A binder at this site has to cover a patch of hydrophobic side chains while also accommodating the charged and polar groups around it. The target was an archaeal SUF system NifU family Fe-S cluster assembly protein, and the binder a 69-residue helical minibinder. All structures and binding outcomes here are computed predictions, and none was measured in an assay.

Target sequence: MDLELYQENVMDHYKNPRGKKVMENATFSYTENNPLCGDEVTFYVRLDGDIIEEITFTGHGCAISLASASLLIEYLKGKEVDAIKEVTDDKIKALLGVPISHTRIKCALLSQKTVQKGLEEYNDTHN

Starting binder: NRLRPKIRRIAEILALSRRQMREATRRLKNAESPKEGEEEYLARAELAQDIIIALLEQTLKEMKEVLAQ

The binder's second helix supplied most of the starting interface. At one end, its E40, A43 and R44 met target E8, M11, Y14 and K15. In the middle, binder L47 and I51 covered a patch including target V10, M11, I64 and V98, while binder E46 and D50 paired with target R104. Binder I53, A54, L55 and E57 followed the target from P99 to H102, and Q20, on the binder's first helix, hydrogen-bonded to target Q7. Each mutant was made from and compared with the reference, meaning the best design up to that point.

D50N was predicted to stabilize the complex and became the reference. The aspartate had rested against target I64 and R104, forming a salt bridge with the arginine. Asparagine kept both neighbours but traded the bridge for hydrogen bonds to target S101 and the backbone of P99 and S101. An amide can donate hydrogen bonds, unlike a carboxylate, and costs less to remove from water, both of which probably suited this loop.

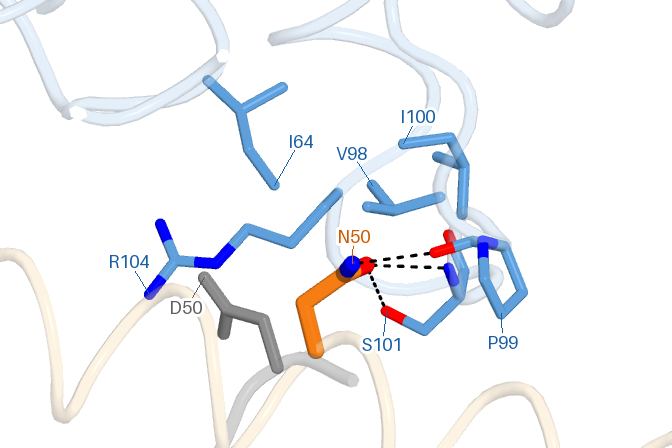
D50N, with the old side chain in gray, the new one in orange, and target residues including I64, P99, S101 and R104 in blue. Each close-up shows one of several predicted models, with close polar atoms joined by dashes; the text counts only contacts that most of the models share.

E23K, on the first helix, ranked lower. The glutamate had no steady partner, whereas lysine hydrogen-bonded to target Q7. However, binder R27 lost its salt bridge to target E8, binder L55 left target P99, and binder R44 came near the similarly charged target K15. Those costs apparently outweighed the new bond.

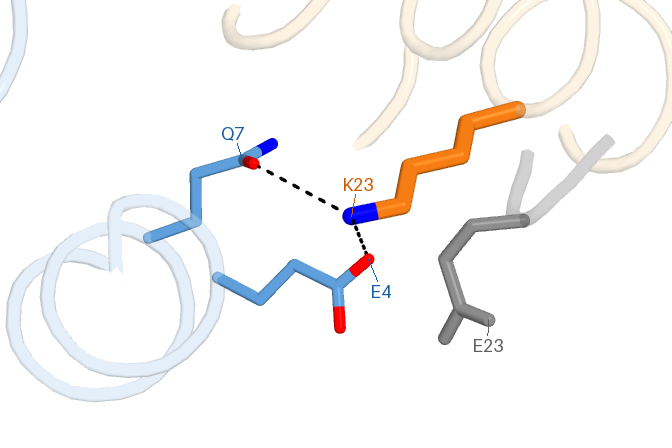
E23K near target E4 and Q7, with the old binder laid onto the new pose.

The calculation strongly disfavored N50I. Isoleucine touched target I100 and R104, but gave up I64 and the asparagine's hydrogen bonds to the loop, and binder R27 parted from target E8. A new salt bridge from binder E46 to target R104 did not compensate, suggesting that position 50 needed a polar group.

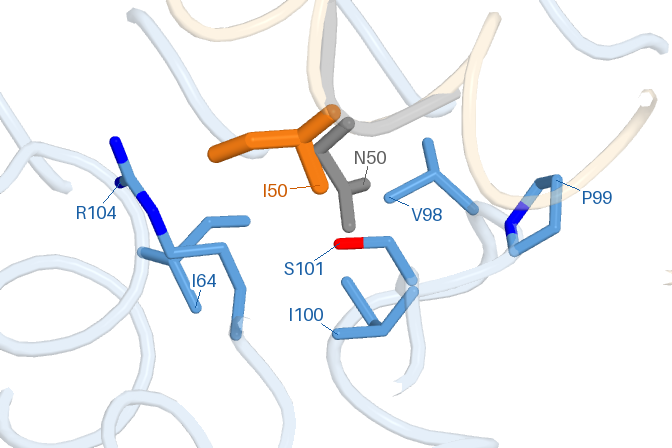
N50I among target I64, P99, I100, S101 and R104.

L47I left the ranking about the same, so leucine stayed. Moving the branch point preserved contact with target V10 and M11, while exchanging Q7 and I64 for A63. Binder E46 also reached target C62 and the backbone of A63. This hydrophobic patch seemed to accept either aliphatic shape.

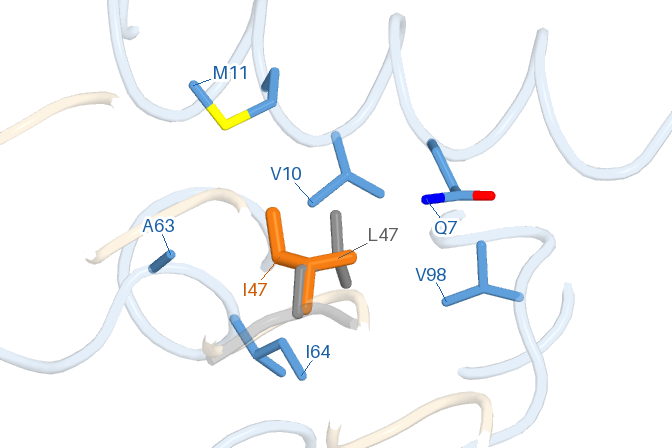
L47I with target Q7, V10, M11, A63 and I64.

L16R was predicted to destabilize the complex. Both side chains only grazed target L3 from the first helix, so the local contacts explained little. Elsewhere, binder R27 lost target E8 and binder R44 approached target K15, perhaps because the added positive charge shifted the pose.

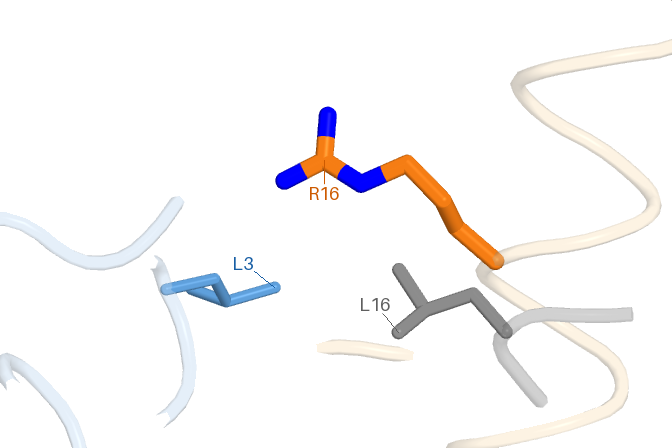
L16R beside target L3, with the old binder superimposed on the new pose.

A54S made no appreciable difference to the ranking and was not kept. Alanine, on the second helix, had sat against target P99, I100 and S101. Serine held on to P99 and S101 but not I100, and its hydroxyl found no hydrogen bond to the target. A side chain only one atom larger apparently still fitted beside the loop.

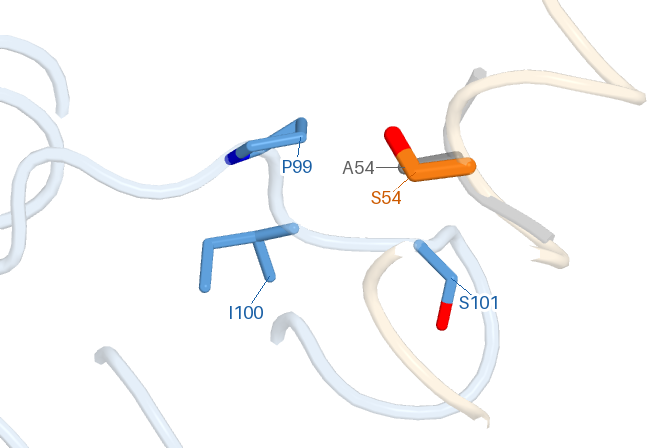
A54S next to target P99, I100 and S101.

With Q20D, the design ranked lower. Glutamine had hydrogen-bonded to target Q7, but aspartate made no lasting contact with the target. Being a carbon shorter and unable to donate a hydrogen bond, it was probably ill suited to spanning the gap from the first helix.

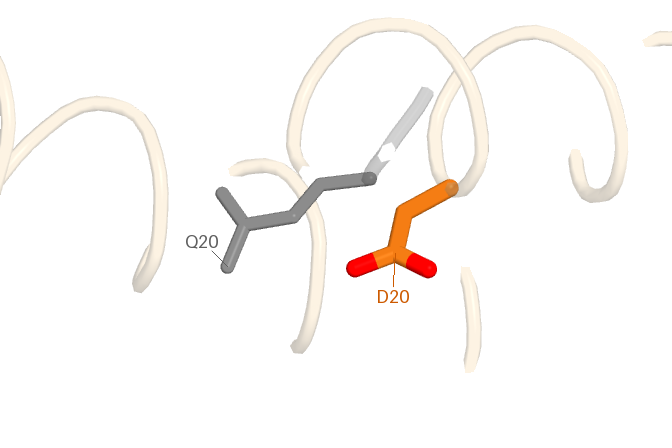
Q20D with the old binder overlaid on the new pose and no target residue near enough to be drawn.

I53P ranked far lower than the reference. Isoleucine had leaned on target S101, and with proline the calculation could not place the binder reliably, leaving no new contacts to interpret. Proline lacks the backbone NH that a helix uses for its own hydrogen bonds. It probably distorted the second helix right where that helix ran along the target's loop.

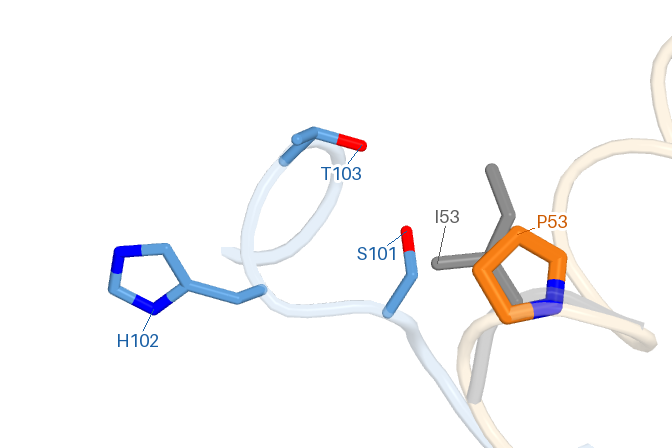
I53P with target S101, H102 and T103.

I53F was neither favored nor disfavored, and the reference kept its isoleucine. The aromatic ring retained the contact with target S101 and extended to H102. Meanwhile, binder Q20 settled against target Q7, but binder E23 came close to another acid, target E8. There seemed to be room for a larger side chain here, with no net reward for filling it.

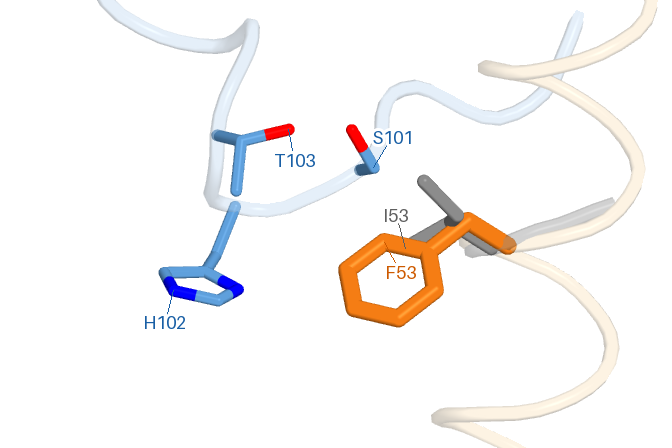
I53F with target S101, H102 and T103.

E40Q was predicted to destabilize the complex greatly. At one end of the interface, the glutamate had both lain against target K15 and formed a salt bridge with it. Glutamine, nearly the same shape but neutral, kept the contact without the bridge. Binder R44 also came near that lysine and binder L55 lost target P99, although binder E39 gained a hydrogen bond to target Y14. The negative charge was the likely requirement, perhaps partly because it offset the two nearby positive groups.

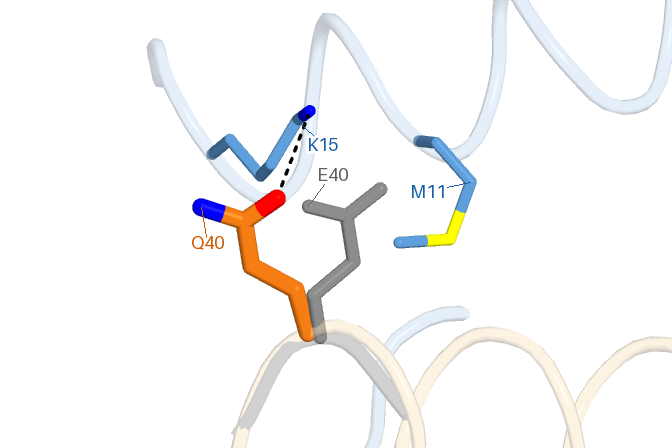
E40Q beside target M11 and K15.

The calculation disfavored L55F. Leucine, on the second helix, had touched only target P99, whereas phenylalanine reached both P99 and L3. Further off, binder E39 hydrogen-bonded to target Y14 and binder R44 drew close to target K15. The local contacts did not account for the decline, though the bulkier ring may have nudged the helix into a less comfortable position.

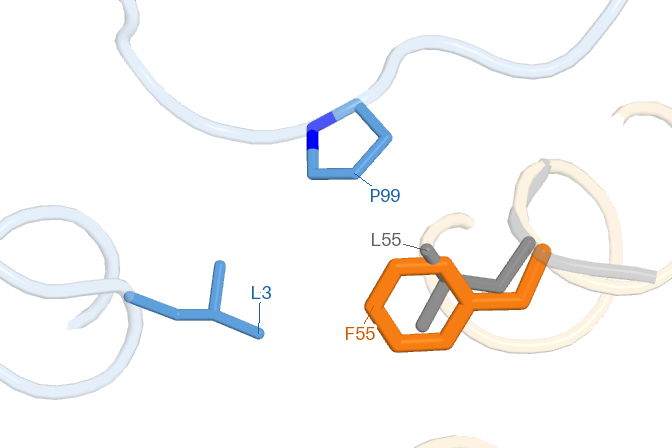
L55F with target L3 and P99.

For E46V, the ranking fell steeply. In the reference this glutamate only brushed target C62, A63 and R104, and valine merely skimmed R104, so little direct contact was at stake. The losses were spread more widely, as binder R27, A43 and L55 separated from target E8, M11 and P99, respectively. An acid near R104 may have helped even without a steady salt bridge, and beta-branched valine is also a poorer helix former.

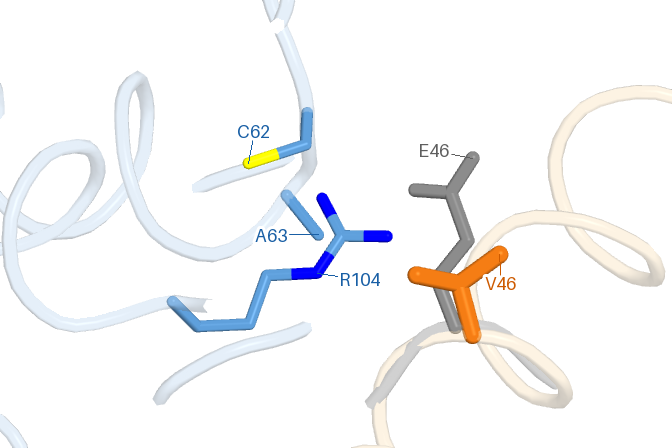
E46V near target C62, A63 and R104.

Q20R was disfavored by the calculation. Arginine exchanged the glutamine's hydrogen bond to target Q7 for a salt bridge with target E8. At the same time, binder R27 lost its own bridge to E8, and binder R44 approached target K15. The new arginine seemed to have taken over a partner that was already served, while abandoning Q7.

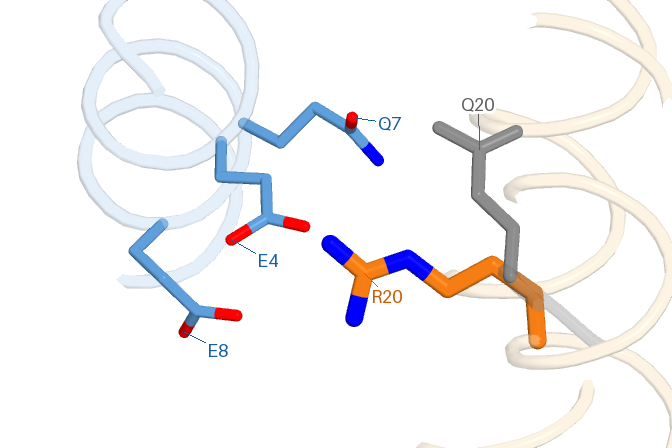
Q20R with target E4, Q7 and E8.

The A54F mutant ranked below the reference. Phenylalanine touched target P99 and S101 but lost the alanine's contact with I100. On the first helix, binder L16 gained target L3 and E4, and binder R19 paired with E4. Against that, binder L47 and I51 both left target Q7, and binder R27 left target E8. Since serine had been tolerated, the ring was probably too large and shifted the binder on the site.

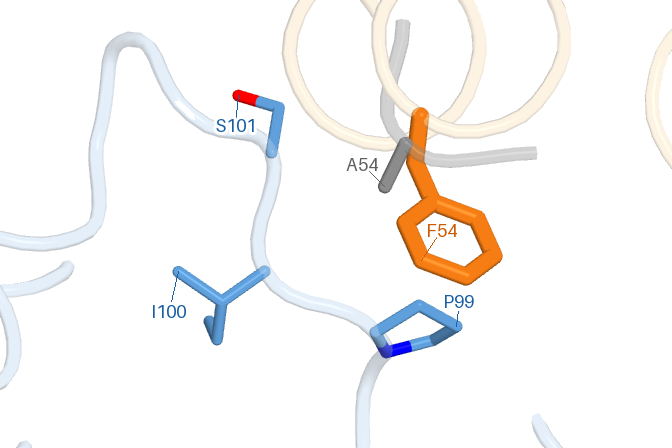
A54F next to target P99, I100 and S101.

R44H was predicted to destabilize the complex. Histidine stayed against target M11, but replaced the arginine's salt bridge to target E8 with a hydrogen bond. Binder A43 and L55 lost target M11 and P99, respectively, while binder E46 gained a bridge to target R104. Shorter and mostly uncharged at neutral pH, histidine was presumably a poorer match for the target's glutamate.

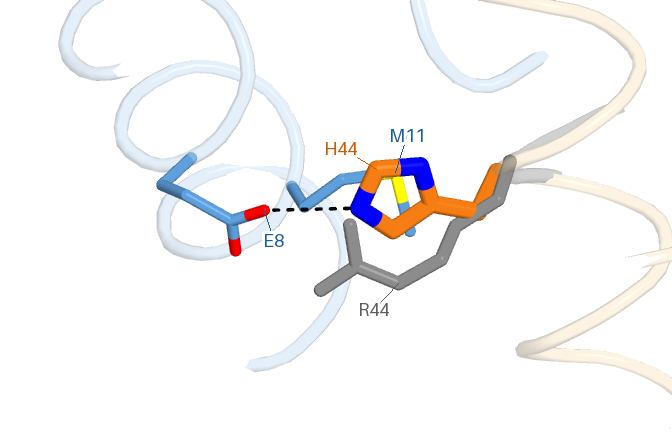
R44H beside target E8 and M11.

I52M was favored by the calculation, making D50N+I52M the reference. Although it lay on the second helix, position 52 made no lasting contact with the target as either residue. The gains appeared elsewhere: binder Q20 nestled against target Q7, and binder E46 met target C62 and hydrogen-bonded to the backbone of A63. Flexible, unbranched methionine may have let the helices settle differently. That remained a guess, since the same contacts had appeared separately with I53F and L47I without raising the ranking.

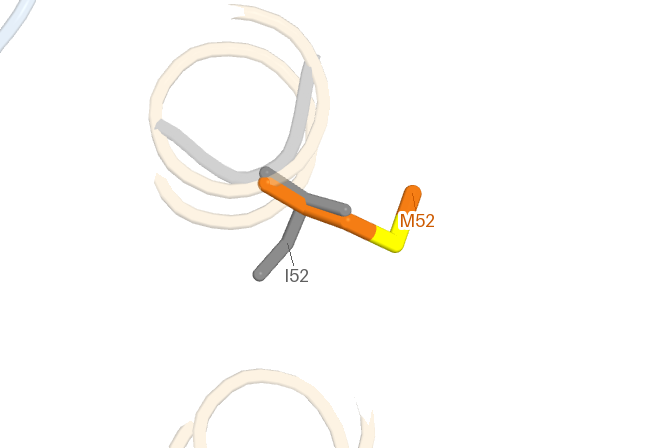
I52M, with no target residue near enough to be drawn.

Q20D, made on this new reference, ranked far lower. Glutamine now both hydrogen-bonded to and rested on target Q7, while aspartate only grazed L3 and Q7. Binder R27 lost target E8, and binder E46 let go of target C62 and A63. The penalty was larger than in the earlier background, possibly because there was more to lose.

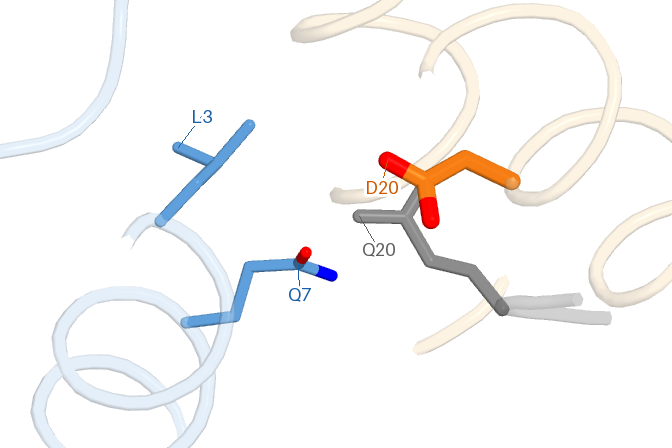
Q20D in the D50N+I52M background, with target L3 and Q7.

In the same background, the calculation disfavored E23K. Where glutamate had had no regular partner, lysine formed a salt bridge with target E4 and a hydrogen bond to Q7. Yet binder Q20 no longer rested on Q7, binder E46 left target C62, and binder R27 again lost target E8. In both backgrounds, the lysine appeared to gain its contacts at the expense of existing ones.

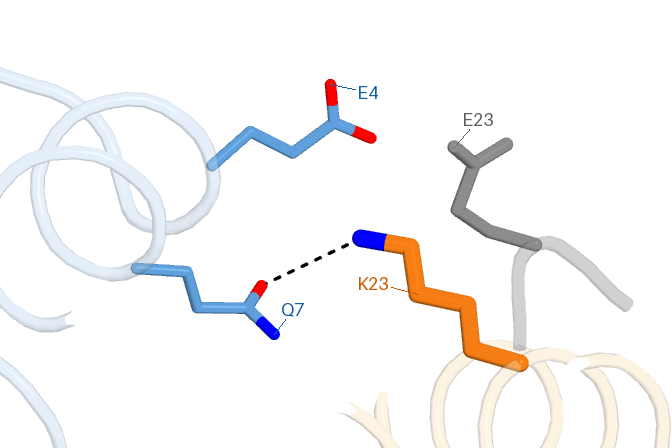
E23K in the D50N+I52M background near target E4 and Q7, with the old binder laid onto the new pose.

The best design overall was D50N+I52M, which ranked far higher than the starting binder and had a confidently predicted interface. One substitution gave the target's loop a hydrogen-bonding partner, and the other seemed to act indirectly.

Final binder: NRLRPKIRRIAEILALSRRQMREATRRLKNAESPKEGEEEYLARAELAQNIMIALLEQTLKEMKEVLAQ

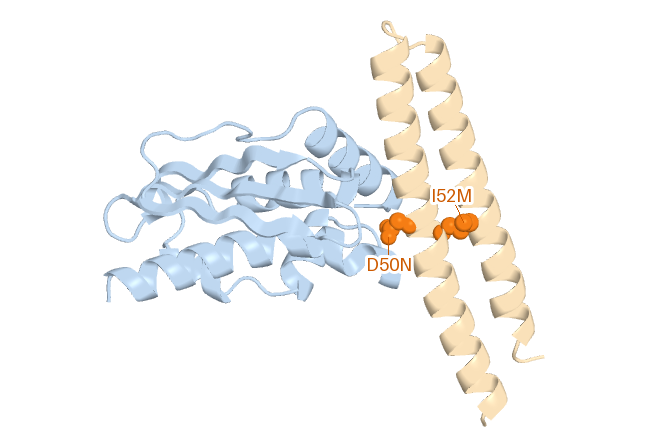
The whole final complex, with the target in pale blue, the binder in pale orange, and binder N50 and M52 as orange spheres.

Against this target, the predictions favored a helix with a hydrophobic centre and matched polar groups around it. Aliphatic side chains at binder positions 47 and 51 covered the patch formed by target V10, M11, I64 and V98. Along the target's P99 to S101 loop, the preference was for asparagine at binder position 50, a small residue at 54 and leucine over phenylalanine at 55, while 53 accepted isoleucine or phenylalanine. The favored charges were glutamate at 40 for target K15, arginine at 44 for target E8 and glutamate at 46 near target R104. Glutamine at binder position 20 was the best tested partner for target Q7, and methionine was preferred to isoleucine at 52, just outside the interface.

The calculation weighed most heavily against proline at 53, a hydrophobic replacement at 50, removal of the acid at 40 or 46, and aspartate at 20 once M52 was present. It also disfavored an aromatic ring at 54 and each positive charge added to the first helix, at 16, 20 or 23, all of which came with the loss of the salt bridge between binder R27 and target E8.